# Editing a nanobody against a bacterial Xcc1710-like protein

The target is a bacterial Xcc1710-like domain-containing protein.

Target sequence: MKFSVVDQSNGYTIQGYTDNSVTVNGTVFSKSLVVMAERVIPDWRPDSFQALQETDFAAFVDLRPDLVVLGTGQQQRFPDPQLYRALIEAGIGIEVMTTPAACRTYNILTSEGRRVISALLFS

Starting nanobody, numbered sequentially along the chain: QVKLQESGGGLVQPGESLTLSCAVSVRLFSDYVMGWYRQAPGKQREMVASITGGGTAVYLDSVKGRFTVSRDNTKNTVKLQMNSLKPEDTAIYYCNAYNVFSSSGNNYWGQGTQVTVSS

The predicted pose of the binder on its target:
């Protein structure tokens, strides 16, 4: 019988989600959060779509991602483009989708080696 | 024990300039997004300018081109250069700090400094 050496994932992955939560590397999060390969921000400032501010997106520029994926909860909701113009000016793409779709997109793109920030809202 | 202390407010004539300064007592200052907010009588507090630890700045559209936010991460200070001031810029100006990378989500406010632009 041969045991494989389990290669530790070098990044956080999203293993599951409900209407109100996501599971990241065995931990359940039910407040707005940011997931990247290298860290989790478990209490991201905006607690709802309506609370989003331009500075929330501008802070992602410092992290130099290839892409930001915004999960807007159970329904796709499009923020005012002015809110993310710092990303646009820095040449950083943003994709807006439901939070379940954002979780799946994050896992796929991260597994392909892309530097993705997933910013997840539940309300 | 985070302390934010604003200075530089005052009474000026239209077209004049002021520089607001905020001294911030935090560890790891560069982890904080720093902001200037203002509140005029009878109005909601609004973001005027903010600057990330890495220097990315955003501005309220009505002040863009007139106001410049800057920070000095070695001195833990944030400044707002306000040029071409107008009566509608009259407000209490607040310094704000929040740490994007903290799990606590702490959000800190100064006491505010009055800026009055006479009509």
């Amino acid at each position: 019988m041969k045991f494989s050496v389990v290669d530790q994932s070098n990044g956080y992955t999203i293993q599951g989600y409900t209407d109100n939560s996501v599971t990241v590397n065995g931990t359940v999060f039910s407040k707005s959060l940011v997931v990247m390969a290298e860290r989790v921000i478990p209490d991201w400032r905006p607690d709802s779509f309506q609370a989003l501010q331009e500075t929330d997106f501008a802070a992602f520029v410092d992290l130099r991602p290839d892409l930001v994926v915004l999960g807007t909860g159970q329904q796709q909701r499009f923020p005012d483009p002015q809110l993310y113009r710092a990303l646009i000016e820095a040449g950083i793409g943003i994709e807006v989708m439901t939070t379940p779709a954002a979780c799946r997109t994050y896992n796929i793109l991260t597994s392909e080696g892309r530097r993705v920030i997933s910013a997840l809202l539940f309300s | 024990q985070v302390k934010l202390q604003e200075s530089g407010g005052g009474l000026v004539q239209p077209g004049e300039s002021l520089t607001l300064s905020c001294a911030v007592s935090v560890r790891l200052f560069s982890d904080y997004v720093m902001g200037w907010y203002r509140q005029a009588p009878g109005k909601q507090r609004e973001m005027v300018a903010s600057i990330t630890g890495g220097g990315t700045a955003v501005y309220l559209d009505s002040v863009k081109g007139r106001f410049t936010v800057s920070r000095d991460n070695t001195k833990n200070t944030v400044k707002l250069q306000m040029n071409s001031l107008k009566p509608e810029d009259t407000a209490i100006y607040y310094c704000n700090a929040y740490n994007v990378f903290s799990s606590s989500g702490n959000n800190y406010w100064g006491q505010g400094t009055q800026v009055t632009v006479s009509s």

All structures and outcomes here come from computer prediction, not from laboratory measurement.

## Mutant 1: V58L

Binder V58, in CDR2, rests against target E54. It would seem that V58L leaves predicted affinity for the target far lower.

No reliable complex emerges, so there are no new contacts to read. Leucine reaches farther than valine and may not fit beside the target helix. Valine stays.

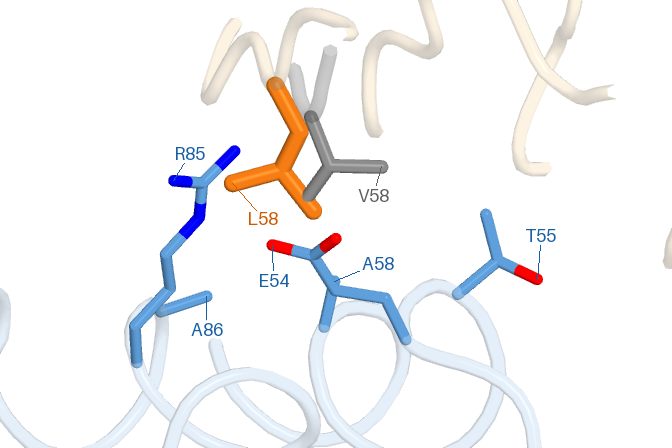
V58L near target E54, T55, A58, R85 and A86, with the old side chain gray, the new one orange and target residues blue. Here and below, any dashes link polar atoms that lie close in one sampled model; the description keeps to bonds found in a majority of the models.

## Mutant 2: F101L

In CDR3, binder F101 lies against target R39 and L63, with a backbone hydrogen bond to R39. Relative to the working design, still the starting sequence, F101L makes the modelled interaction much weaker.

The binder's placement becomes uncertain, and the edit is dropped. Leucine is hydrophobic too, but probably cannot replace the ring's broad surface.

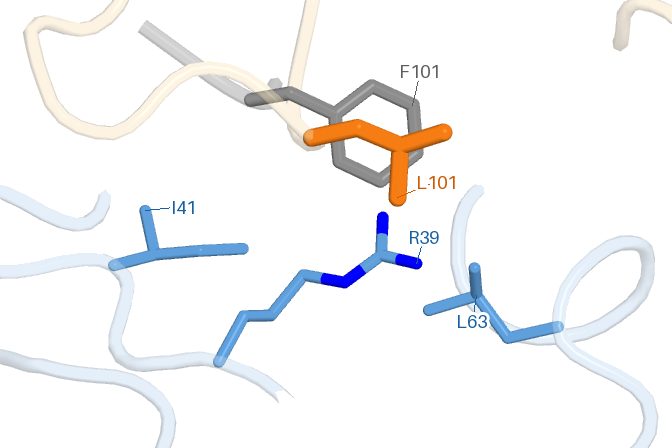
F101L with target R39, I41 and L63.

## Mutant 3: G53K

Binder G53, in CDR2, just grazes target D62. Compared with the working design, G53K is predicted to strongly disfavor complex formation.

Lysine near an aspartate looks attractive, yet no dependable binding arrangement appears. The loop may need glycine's small size or backbone freedom, and glycine is kept.

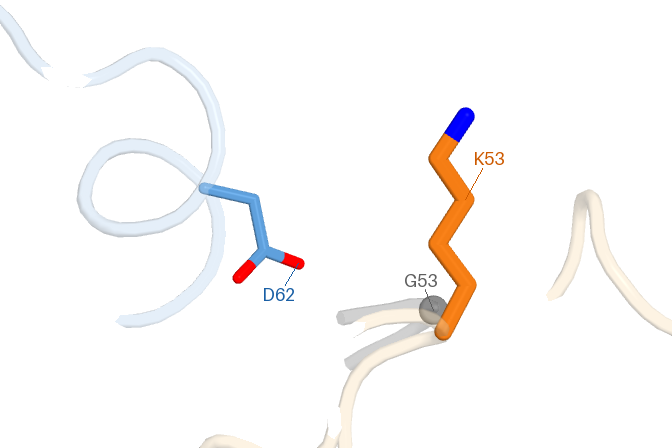
G53K beside target D62.

## Mutant 4: F101P

F101P replaces the CDR3 ring that meets target R39 and L63. In the prediction, this seems to hurt binding badly.

The complex is too uncertain to interpret. Proline removes the aromatic surface and restricts the backbone, and either could be responsible. The edit is discarded.

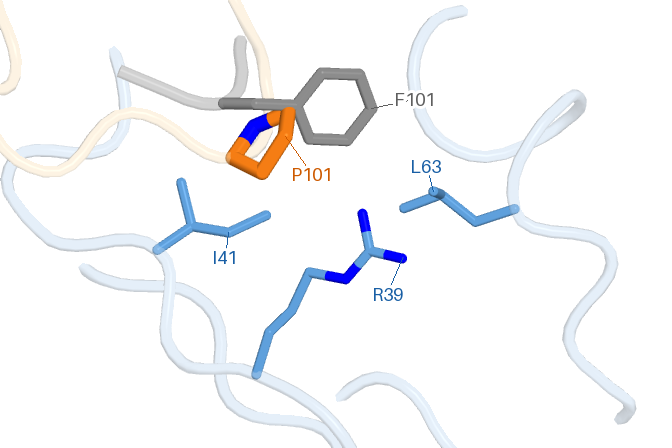
F101P with target R39, I41 and L63.

## Mutant 5: G54L

Binder G54, in CDR2, hydrogen-bonds to target D62 through its backbone. Under G54L, predicted affinity goes up.

Leucine keeps that bond and also presses against D62. The binder shifts, bringing its M47 against target E54, its T52 against target D62 and its V58 against target R85. This wider packing plausibly explains the gain. G54L enters the working design.

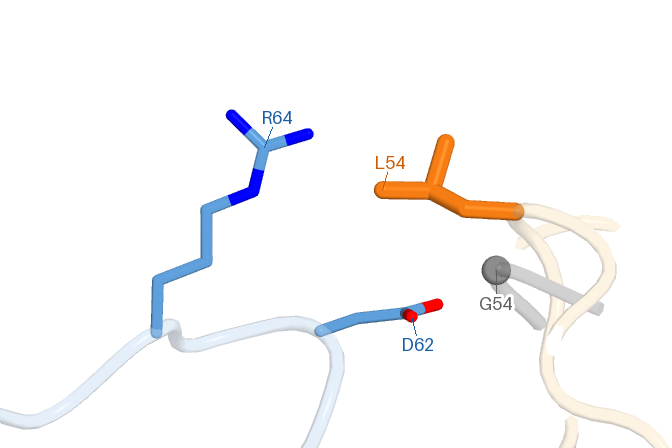
G54L with target D62 and R64.

## Mutant 6: G53F

Binder G53 now makes its own backbone hydrogen bond to target D62. G53F appears to leave computed affinity far lower.

As with lysine, no convincing complex forms. Two chemically different side chains give the same result, suggesting a limit on space or loop shape. Glycine remains.

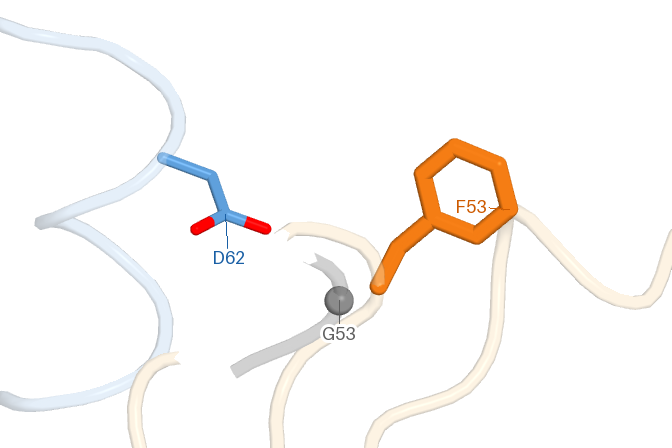
G53F beside target D62.

## Mutant 7: T52M

Binder T52, in CDR2, touches target D62 and hydrogen-bonds to it. Relative to the working design, T52M makes the predicted interaction neither stronger nor weaker.

Methionine gives up the bond and lies along target T55, A58 and A59. The binder moves, and its V33, M47 and V58 lose contact with target A59, E54 and R85, respectively. Gains and losses may cancel, and the edit is not kept.

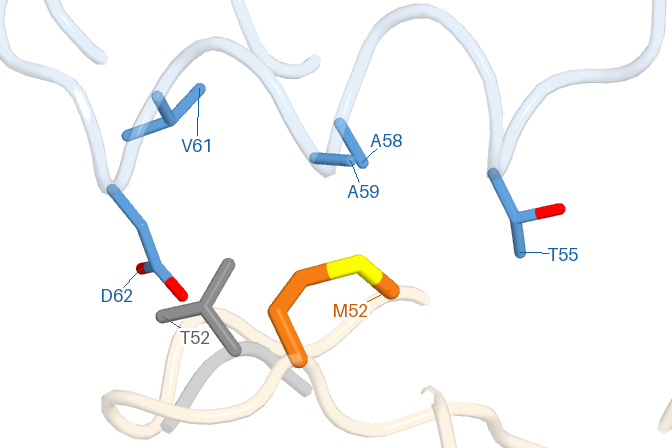
T52M with target T55, A58, A59, V61 and D62.

## Mutant 8: A57K

Binder A57, in CDR2, only brushes target E89. Set against the working design, A57K seems to leave modelled complex formation unaffected.

Lysine finds no lasting partner, so its charge probably goes unused. In a shifted arrangement, binder Y98 gains a hydrogen bond to the backbone of target R45, while binder M47, T52 and T56 lose some packing. Alanine stays.

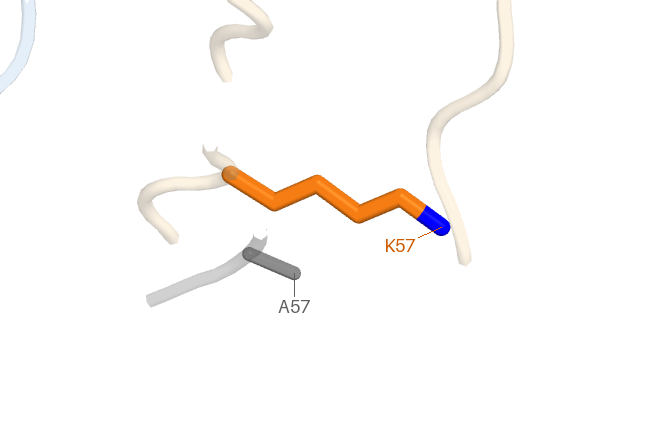
A57K, with no target residue near enough to draw.

## Mutant 9: Y98Q

Binder Y98, in CDR3, sits against target R45, T55 and A59. Y98Q is predicted to help binding.

Glutamine still meets R45 and adds a hydrogen bond to T55. The binder resettles, and its F101 gains contact with target A59 and F60, although its V33, M47 and T52 lose some packing. The slimmer side chain may let the F101 ring sit better on this hydrophobic patch. Y98Q joins G54L in the working design.

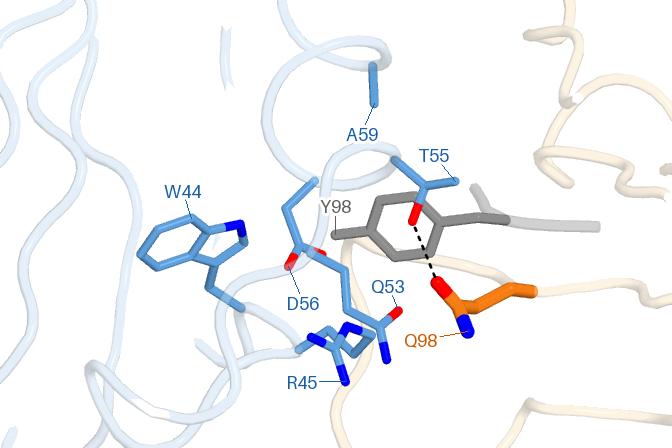
Y98Q with target W44, R45, Q53, T55, D56 and A59.

## Mutant 10: V58T

Binder V58 still leans on target E54. Under V58T, expected affinity goes down.

Threonine contacts target R85 instead. Binder V33 and M47 regain packing, but binder T52 loses its contact with target A58. Given the leucine result, this site seems to need both valine's compact shape and its nonpolar character. Valine is retained.

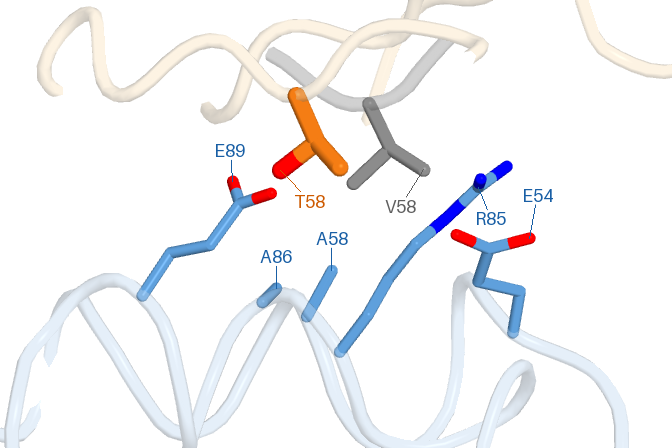
V58T with target E54, A58, R85, A86 and E89.

## Mutant 11: Y59F

Binder Y59, in CDR2, makes a backbone hydrogen bond to target R85. It would seem that Y59F leaves predicted affinity about where it was.

The bond persists, and binder Q98 gains one to target Q53. The tyrosine hydroxyl is probably dispensable because the contact runs through the backbone. The working design is unchanged.

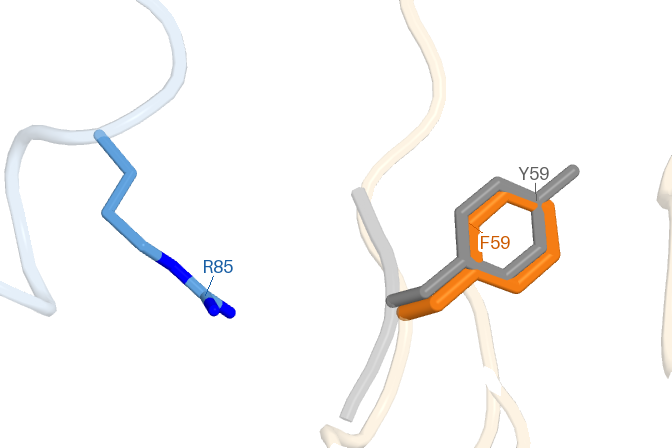
Y59F beside target R85.

## Mutant 12: V100S and S102W

In CDR3, binder V100 lightly contacts target W44, R45, T55, D56 and A59, while binder S102 skims target D43. Relative to the working design, V100S with S102W makes the computed interaction weaker.

The new serine only grazes target A59, and the tryptophan lies against target I41 and P42. Binder F101 gains a main-chain hydrogen bond with target R45. Losing valine's nonpolar bulk might outweigh these additions, but the two edits cannot be judged separately. Neither is kept.

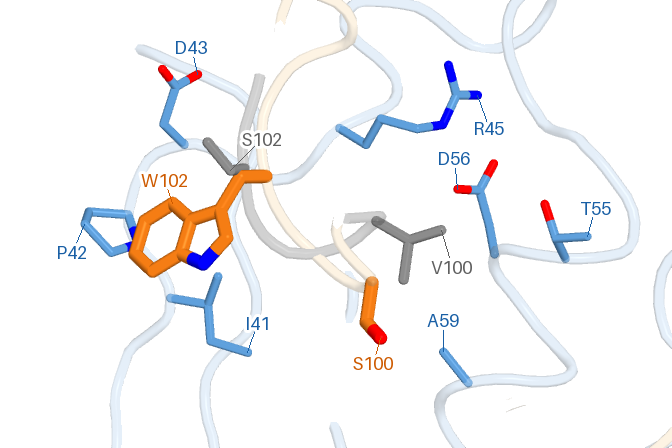
V100S and S102W with target I41, P42, D43, R45, T55, D56 and A59.

## Mutant 13: T52N

Binder T52 now rests on target A58 and hydrogen-bonds to target D62. Compared with the working design, T52N is predicted to strongly disfavor complex formation.

The binder cannot be placed reliably. Since methionine was tolerated earlier, nonpolar surface may matter more here than hydrogen bonding, and asparagine offers little of it. Threonine stays.

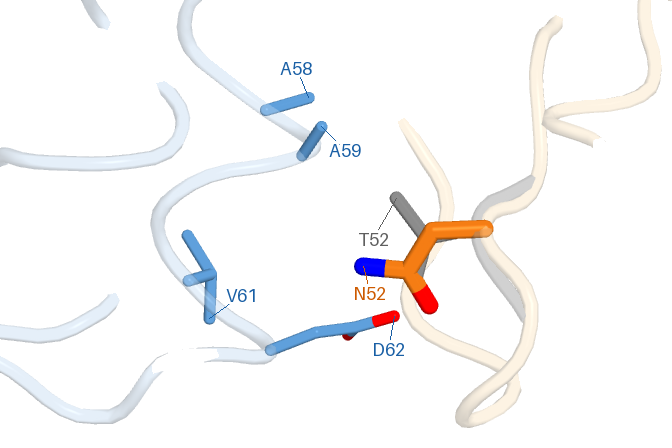
T52N overlaid on the earlier design's pose, with target A58, A59, V61 and D62.

## Mutant 14: Y59W and S104R

Binder Y59 holds its backbone bond to target R85, while binder S104, in CDR3, has no consistent partner. Together, Y59W and S104R seem to help predicted binding greatly.

Tryptophan keeps the backbone bond, arginine makes no stable contact, and binder Q98 loses its hydrogen bond to target T55. These contacts do not explain the gain, and neither edit can take the credit alone. Both enter the working design.

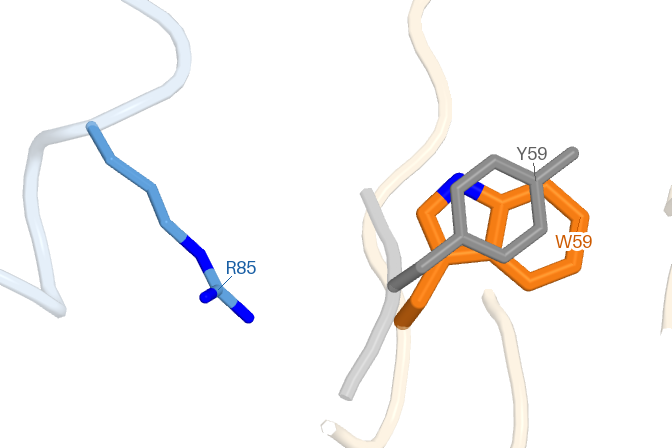
Y59W beside target R85.

## Mutant 15: T56N and S103T

Binder T56, in CDR2, contacts target V61, and binder S103, in CDR3, contacts target D43. Under T56N with S103T, modelled affinity drops sharply.

No trustworthy complex results. Asparagine may suit the hydrophobic V61 poorly, or threonine's extra methyl may crowd D43. Both edits are dropped.

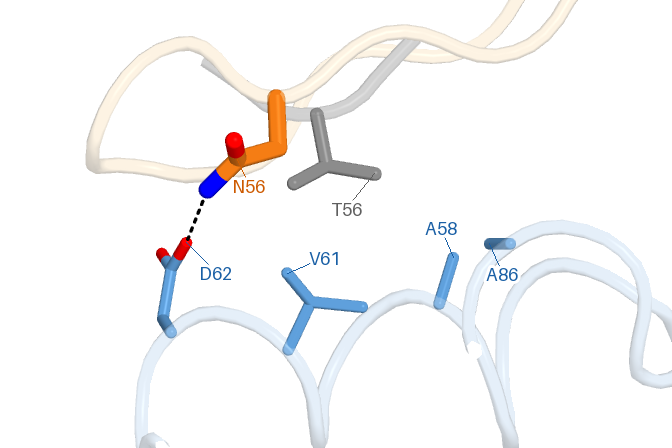
T56N with target A58, V61, D62 and A86.

## Mutant 16: G53I and F101Y

Binder G53 bonds through its backbone to target D62, and binder F101 nestles among target I41, A59, F60 and L63. G53I with F101Y appears to leave predicted affinity far lower.

The binding arrangement is uncertain. Earlier results make losing the glycine suspect, though a hydroxyl in the hydrophobic patch could also be costly. Neither edit is carried forward.

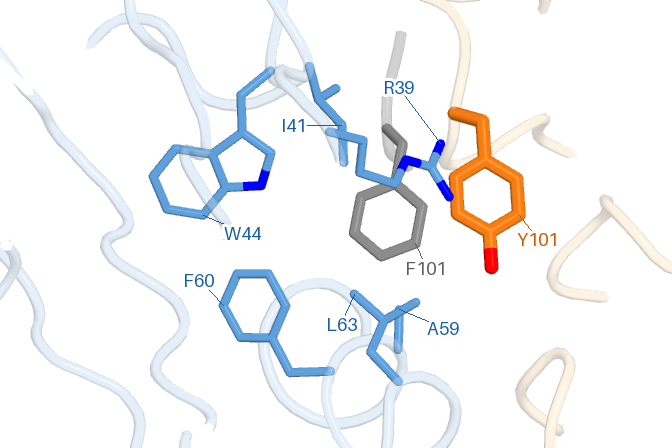
F101Y overlaid on the earlier design's pose, with target R39, I41, W44, A59, F60 and L63.

## The final design

The best design carries G54L, Y59W, Y98Q and S104R. Its interface is modelled with confidence, and it is predicted to bind far better than the starting nanobody.

Final sequence: QVKLQESGGGLVQPGESLTLSCAVSVRLFSDYVMGWYRQAPGKQREMVASITGLGTAVWLDSVKGRFTVSRDNTKNTVKLQMNSLKPEDTAIYYCNAQNVFSSRGNNYWGQGTQVTVSS

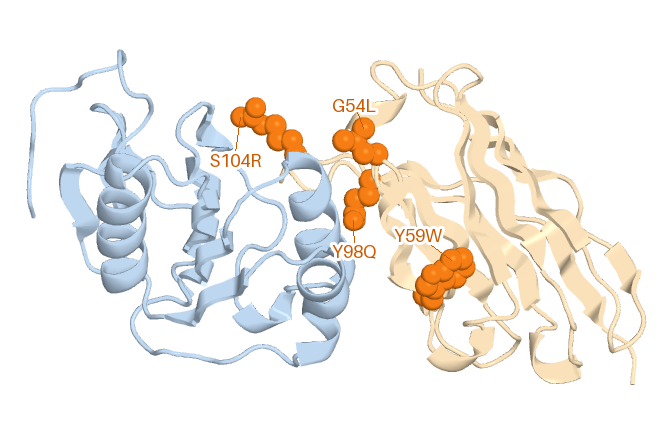
The whole final complex, with the target pale blue, the binder pale orange and side chains that differ from the start as orange spheres.

## What this target wants from a binder

The predictions favor a CDR2 that grips target D62 through binder T52 and the backbones of binder G53 and L54, with the leucine adding packing. They also favor a compact, nonpolar valine at binder position 58, against target E54. Target R85 is held by the backbone of binder W59 and a salt bridge from binder framework residue D61.

In CDR3, they favor phenylalanine at 101, on the hydrophobic patch of target I41, A59, F60 and L63, and glutamine over tyrosine at 98, beside target R45. Binder W59 and R104 are favored as a pair, for unclear reasons.

The predictions argue against large side chains at binder position 53, leucine or proline at 101, leucine or threonine at 58, and asparagine at 52. They also disfavor V100S with S102W, and T56N with S103T. Placing lysine near a target acid brings no predicted benefit at either binder position 53 or 57.